Target, CGGC domain-containing protein: MPKVLIIACGSYADNQFGCPGDWKCLTGAVEKRGPFANYDDDVKVIGFLKCKCPGRSLIGNIKATKAKVDFDVIHISNCMAKAEPTCKNHDLEKLPAQIEEAIGVKVVVGTHDFG

Starting antibody Fv, with heavy chain (HC) and light chain (LC) each numbered sequentially: VH: DVQLQESGPSLVKPSQTLSLTCSVTGDSITSLHWSWIRKFPGNRLEYMGYVGYDGDTVYNPSLKSRISITRDTSKNQYYLDLNSVTTEDTATYYCANNLGEYWGQGTLVTVSA VL: DIVLTQSPATLSVTPGNSVSLSCRASQSVSMALHWYQQKSHESPRLLIKYALFKASGIPSRFRGRGRGTRFRLSINSVETEDFGMYFCQQAKSDHKTFGGGTKLEIK

A model of the two together, with the target as the first chain:
């Protein structure tokens, strides 16, 4: 059972009921929708991490989480992947590889289908 | 497009230092971790170590007493120095990013008297 | 060191048939297991990263499976361009290690 850490946009997740309030990032994992359908087994979401702009502390916060909780893969939520405005320090084309290099786990962009 | 190219001598005498350069184009050397890997005769691959995007290094423990991996960010190059070589260090040497997505073409280094 | 044992050492196959290559780790590497192809006189080519995920540009006939200590690389309908060496690599520890390889050759 792959252990999943979800990373979400802090600006959206800090709203009154999350972004957009339907929690597809979590139900997608439970119901194996979108990117989660590619796993052979059901997944276990072990954590939910918020990223704040400009994003400089994200890798450090992931390291701190990994020191406390074991996980196999990171999923970047759709709200973070499609954030407007996007954080200036987040290049979504390069960010997954940067996290993979620093942390040593796979990063998947997306938690459900994009529309 | 990220491209890597190894350069250095093809022949080194025993007890000398093997020194190789990897030139990186298409991205800054400060964006990734950069590794050296070698392939011995008989198709055995050995990971030698890396220099990180932050300048820190990690070495294969069996090589730690004789290996140094350094970089020059102004030239966008990183380097391998392997001290006190023997004929058992004869191999094809590759530079690559640490995730293994980009590789140089490899350079054969023969250690012979 | 984390030891990776690949089997079989050599696999002879007729193009069009499917094959499965095995990699076993001496201790758990979680999902931090990569597969490389290396043809004669070429650099290694990343096929599968983190056990399951195809690298950019890799054909759909390649599939990785497994986690922990047991991993497999499948090639459905082998093509003539697929013959060569296949290596697994663990990246769980800072001291990364390779398996001894499987040679895929024409039957």
């Amino acid at each position: 059972m792959p252990k999943v850490l979800i990373i979400a946009c802090g600006s959206y997740a800090d709203n009154q009921f999350g972004c957009p309030g339907d929690w597809k990032c979590l139900t997608g994992a439970v119901e194996k929708r979108g990117p989660f359908a590619n796993y052979d087994d059901d997944v276990k979401v072990i954590g939910f991490l918020k990223c704040k702009c400009p994003g400089r502390s994200l890798i450090g916060n992931i390291k701190a989480t990994k020191a406390k909780v074991d996980f196999d893969v990171i999923h970047i939520s759709n709200c973070m992947a499609k954030a407007e405005p996007t954080c200036k320090n987040h290049d979504l084309e390069k960010l997954p590889a940067q996290i993979e290099e620093a942390i040593g786990v796979k990063v998947v962009v997306g938690t459900h289908d994009f529309g | 497009d990220v491209q890597l190219q190894e350069s250095g001598p093809s022949l080194v005498k025993p007890s000398q230092t093997l020194s190789l350069t990897c030139s990186v184009t298409g991205d800054s050397i400060t964006s990734l971790h950069w590794s050296w890997i070698r392939k011995f005769p008989g198709n055995r691959l050995e990971y030698m170590g890396y220099v990180g995007y932050d300048g820190d290094t990690v070495y294969n423990p069996s090589l730690k007493s004789r290996i140094s991996i350094t970089r020059d960010t102004s030239k966008n190059q990183y380097y391998l120095d392997l001290n006190s070589v023997t004929t058992e260090d004869t191999a094809t040497y590759y530079c690559a990013n640490n995730l293994g997505e980009y590789w140089g073409q490899g350079t054969l280094v023969t250690v012979s008297a | 060191d984390i030891v990776l044992t690949q089997s079989p050492a050599t696999l002879s196959v007729t193009p069009g048939n499917s094959v499965s290559l095995s990699c076993r780790a001496s201790q758990s590497v979680s999902m931090a297991l990569h597969w490389y192809q290396q043809k004669s006189h070429e650099s290694p080519r990343l096929l599968i990263k983190y056990a399951l995920f195809k690298a950019s540009g890799i054909p759909s006939r390649f599939r990785g499976r497994g986690r922990g200590t047991r991993f497999r690389l499948s090639i459905n309908s082998v093509e003539t361009e697929d013959f060569g060496m296949y290596f697994c690599q663990q990246a769980k520890s800072d001291h990364k290690t390779f398996g001894g390889g499987t040679k895929l050759e024409i039957k």

All structures and binding changes here are computed, not measured, and reflect how a model rates each variant's interface.

## Mutant 1

The pair HC H33Y (CDR-H1) and HC N98F (CDR-H3) ranks worse than the parent sequence, which at this stage is the starting design. Both substitutions introduce large aromatic side chains. Neither antibody is placed reliably on the target, so contacts cannot explain the difference.

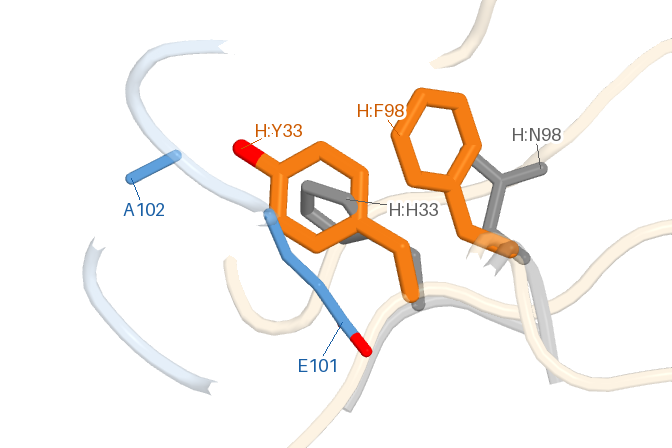
HC H33Y and HC N98F with target E101 and A102; in the close-ups, old side chains are gray, new ones orange and target residues blue. Dashes in these pictures mark polar contacts in a single prediction; the text counts only contacts that most of the models share.

## Mutant 2

HC N98F alone is predicted to impair binding. Exchanging a small polar amide for a hydrophobic ring leaves the binding mode unresolved, and the substitution is not kept.

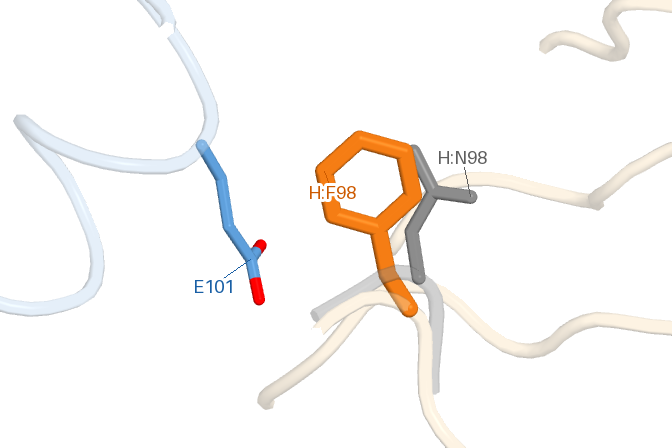
HC N98F with target E101.

## Mutant 3

With HC L32Y (CDR-H1) and LC Y50T (CDR-L2), predicted binding is weaker. One loop gains an aromatic ring while the other loses one. The docking remains uncertain, and the two effects cannot be separated.

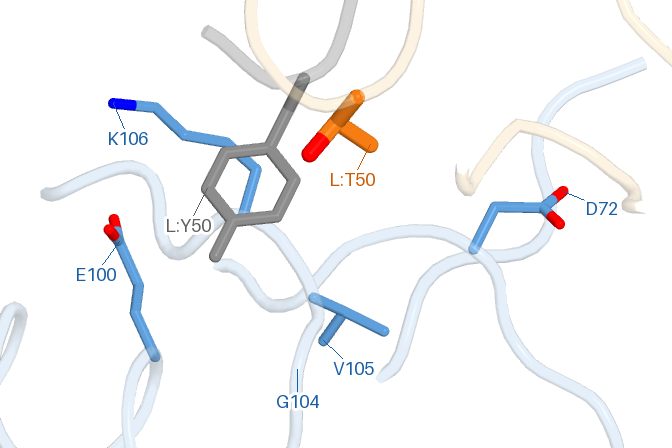
LC Y50T with target D72, E100, G104, V105 and K106.

## Mutant 4

Combining HC H33Y with LC S30I (CDR-L1) has a negative predicted effect. Both side chains become larger and more hydrophobic, but no dependable contacts emerge. HC H33Y has appeared only in pairs, so its own contribution is unknown.

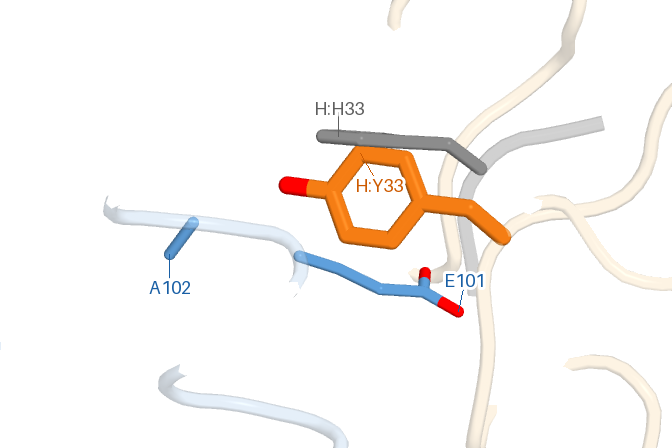
HC H33Y with target E101 and A102.

## Mutant 5

The mutant carrying HC N97S (CDR-H3) and LC F53L (CDR-L2) is expected to be a weaker binder. The first substitution shortens a polar side chain, and the second trades a ring for an aliphatic group. The modelled complex is too uncertain to suggest a cause.

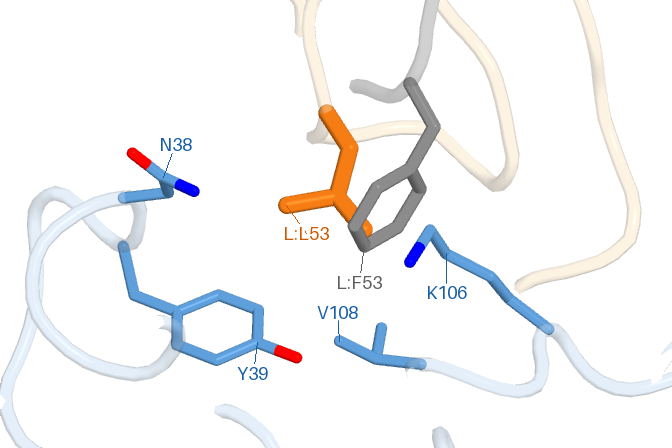
LC F53L with target N38, Y39, K106 and V108.

## Mutant 6

LC Y50W together with LC F53L ranks worse. This shifts bulk within CDR-L2, enlarging one aromatic residue and removing another, again without a well-defined binding mode. The starting design remains the parent sequence.

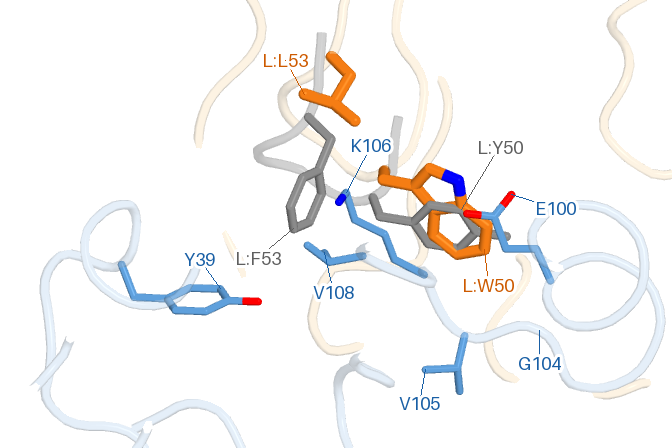
LC Y50W and LC F53L with target Y39, E100, G104, V105, K106 and V108.

## Mutant 7

The adjacent CDR-H1 substitutions HC S31D and HC L32H are predicted to improve binding. Where the parent sequence has no reliable placement, this mutant makes defined contacts with a helical stretch of the target. HC D31 forms a salt bridge with target K94, while HC H32 lies against target E101 and hydrogen bonds to it.

The chemistry is complementary: aspartate supplies a charge that serine lacks, and histidine can donate a hydrogen bond where leucine cannot. This plausibly anchors the loop, although neither substitution can be credited alone. Both enter the parent sequence.

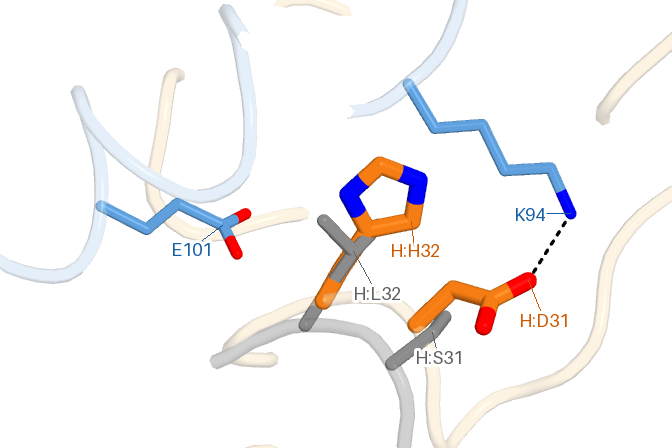
HC L32H and HC S31D with target K94 and E101.

## Mutant 8

With LC S30K and the framework substitution LC K49N, predicted binding is much stronger. LC S30 only grazes target D72, whereas the longer, positive K30 forms salt bridges with target loop residues D70 and D72, despite lying near the like charge of target K66. At LC position 49, the original lysine sits close to target K106, a likely repulsion. The neutral asparagine instead rests against K106 and hydrogen bonds to it and to target E100.

Contacts also change elsewhere. HC D27 gains a salt bridge with target K94, and HC D31 adds packing against K94 and a backbone hydrogen bond to target Q98. LC R67 is no longer close to the like charge of target K3. Better charge matching appears to settle the whole interface, though each substitution's share is unknown. Both are carried forward.

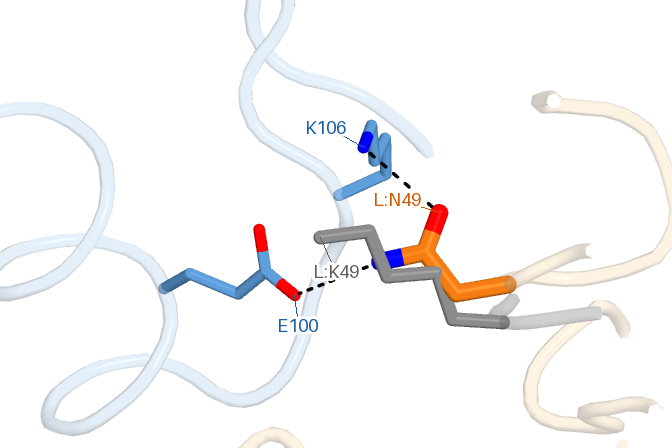
LC K49N with target E100 and K106.

## Mutant 9

LC K30R with LC L52H (CDR-L2) is expected to give a weaker binder. The arginine preserves the salt bridges to target D70 and D72, adds packing against D70 and avoids target K66. However, LC L52 rests against target Y39, and the more polar histidine makes no persistent contact. Losing this hydrophobic contact may explain the decline, but the pair does not isolate it. Neither substitution is retained.

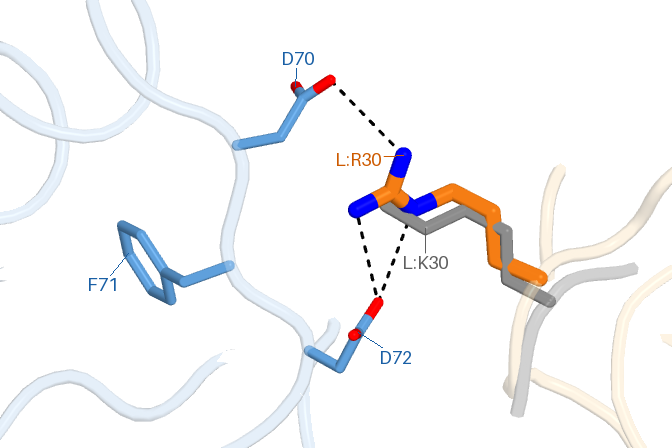
LC K30R with target D70, F71 and D72.

## Mutant 10

HC T57V, in CDR-H2, leaves predicted binding essentially unchanged. Valine replaces the threonine hydroxyl with a methyl group, but neither residue consistently touches the target. The parent sequence keeps threonine.

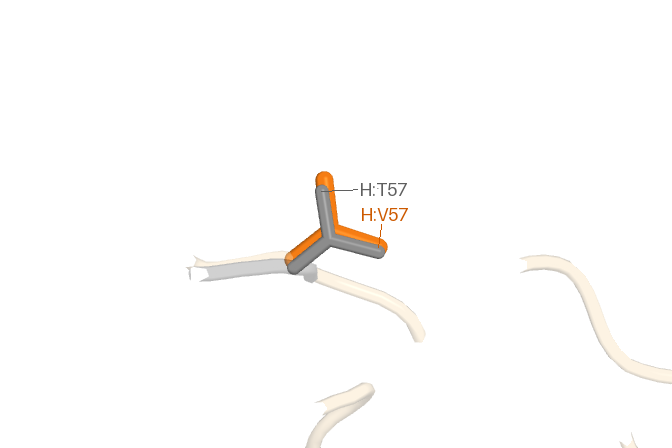
HC T57V, with no target residue near enough to draw.

## Mutant 11

HC N98F, now made in the current parent sequence, ranks better and is adopted. The asparagine has no lasting target contact, while the phenylalanine packs against target E101. The larger ring probably covers the nonpolar part of the glutamate side chain, which HC H32 also contacts.

The same substitution ranks worse in mutant 2. Its benefit therefore depends on context, and may require the intervening substitutions to hold CDR-H3 beside the target helix.

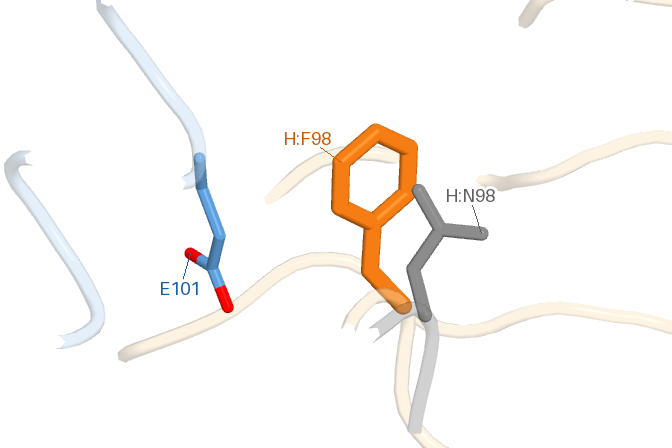
HC N98F with target E101.

## Mutant 12

The predicted effect of HC Y53S, in CDR-H2, is neutral. Neither the large ring nor the small serine engages the target steadily, consistent with this loop contributing little to the interface. The substitution is not kept.

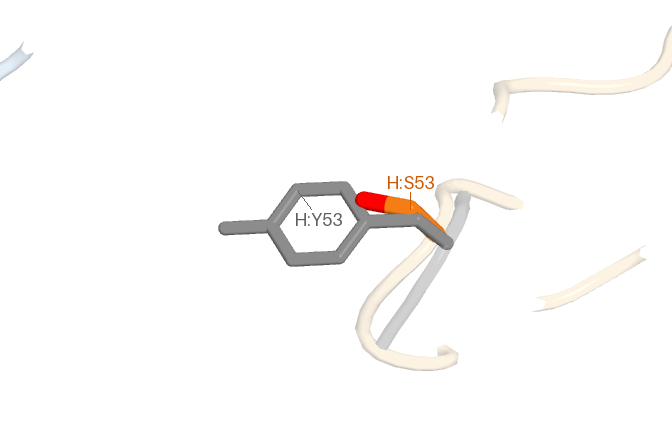
HC Y53S, with no target residue near enough to draw.

## Mutant 13

HC D31T combined with LC K30P is predicted to impair binding. The threonine retains the backbone hydrogen bond to target Q98 but loses the aspartate's salt bridge and packing with target K94. LC K30, which in this parent sequence pairs with target D70 and lies near target K66, becomes a proline that only brushes target D72.

In addition, LC N49 stops packing against target K106, and LC R67 again approaches target K3. Removing charge pairs from both chains probably loosens the interface, outweighing any relief near K66. The parent sequence stands.

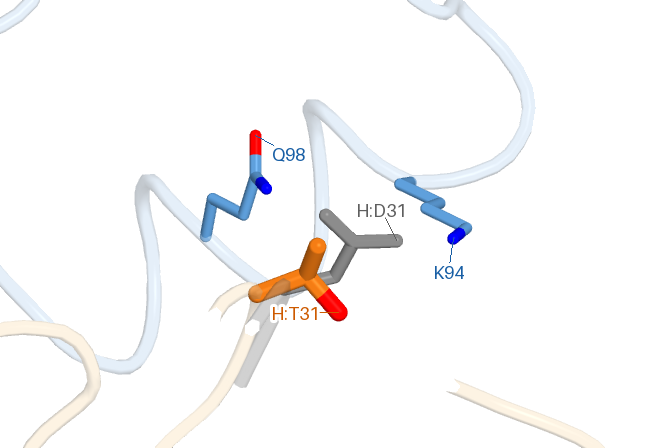
HC D31T with target K94 and Q98.

## Mutant 14

With HC D27L (CDR-H1) and LC Y50F, the mutant ranks about the same as the parent sequence. The leucine loses the salt bridge to target K94 and finds no replacement, and HC H33 loses its backbone hydrogen bond to target E101. LC F50 covers the same target residues as the tyrosine: E100, G104, V105 and K106.

This suggests that the ring matters more than its hydroxyl, and that HC D27 is dispensable while HC D31 is available to pair with K94. Opposing effects could also cancel. Neither substitution is carried forward.

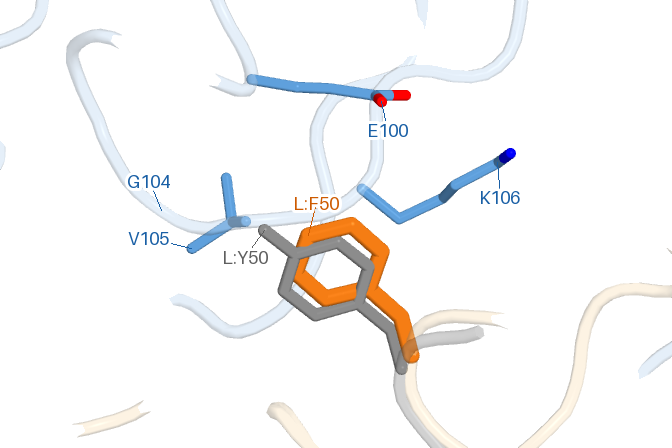
LC Y50F with target E100, G104, V105 and K106.

## Mutant 15

LC A91T, in CDR-L3, makes no appreciable difference to predicted binding. Threonine adds bulk and a hydroxyl, but like alanine it has no stable target contact. The parent sequence is unchanged.

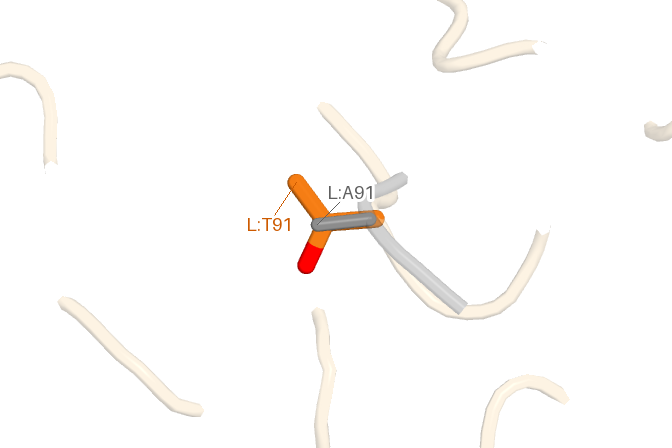
LC A91T, with no target residue near enough to draw.

## Final design and target preferences

The best design overall is mutant 11, carrying HC S31D, L32H and N98F with LC S30K and K49N. It ranks far better than the starting design, and its interface is predicted with confidence.

Final sequence: VH: DVQLQESGPSLVKPSQTLSLTCSVTGDSITDHHWSWIRKFPGNRLEYMGYVGYDGDTVYNPSLKSRISITRDTSKNQYYLDLNSVTTEDTATYYCANFLGEYWGQGTLVTVSA VL: DIVLTQSPATLSVTPGNSVSLSCRASQSVKMALHWYQQKSHESPRLLINYALFKASGIPSRFRGRGRGTRFRLSINSVETEDFGMYFCQQAKSDHKTFGGGTKLEIK

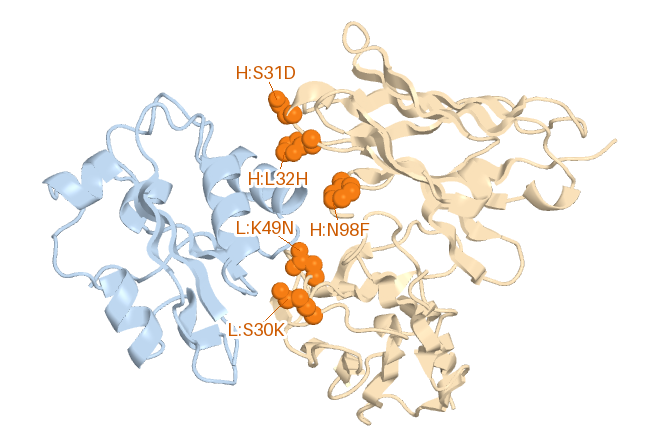
The final complex, with the target in pale blue, the binder in pale orange and side chains that differ from the start as orange spheres.

Along the target helix from K94 to E101, the predictions favor an acidic HC residue 31 facing K94, a hydrogen-bonding histidine at HC 32 and an aromatic ring at HC 98, the latter two against E101. HC H33 also contacts E101, and HC L99 lies against target A97, E100 and E101.

On the light chain, they favor a positive residue at LC 30 facing target D70 and D72, and a neutral hydrogen-bonding residue at LC 49 beside target K106. Tyrosine or phenylalanine at LC 50 covers target E100 and G104 to K106, while LC F53 packs against target Y39, K106 and V108. LC M31 rests against target D72, and the framework arginines form salt bridges, LC R63 and R65 with target D40 and LC R67 with D72; these residues were never varied.

Judging from paired substitutions, the predictions disfavor a positive charge at LC 49, removal of the charges at HC 31 and LC 30, and possibly a polar residue at LC 52. The changes tried at HC 53, HC 57 and LC 91, which lack steady target contacts, offer no predicted gain.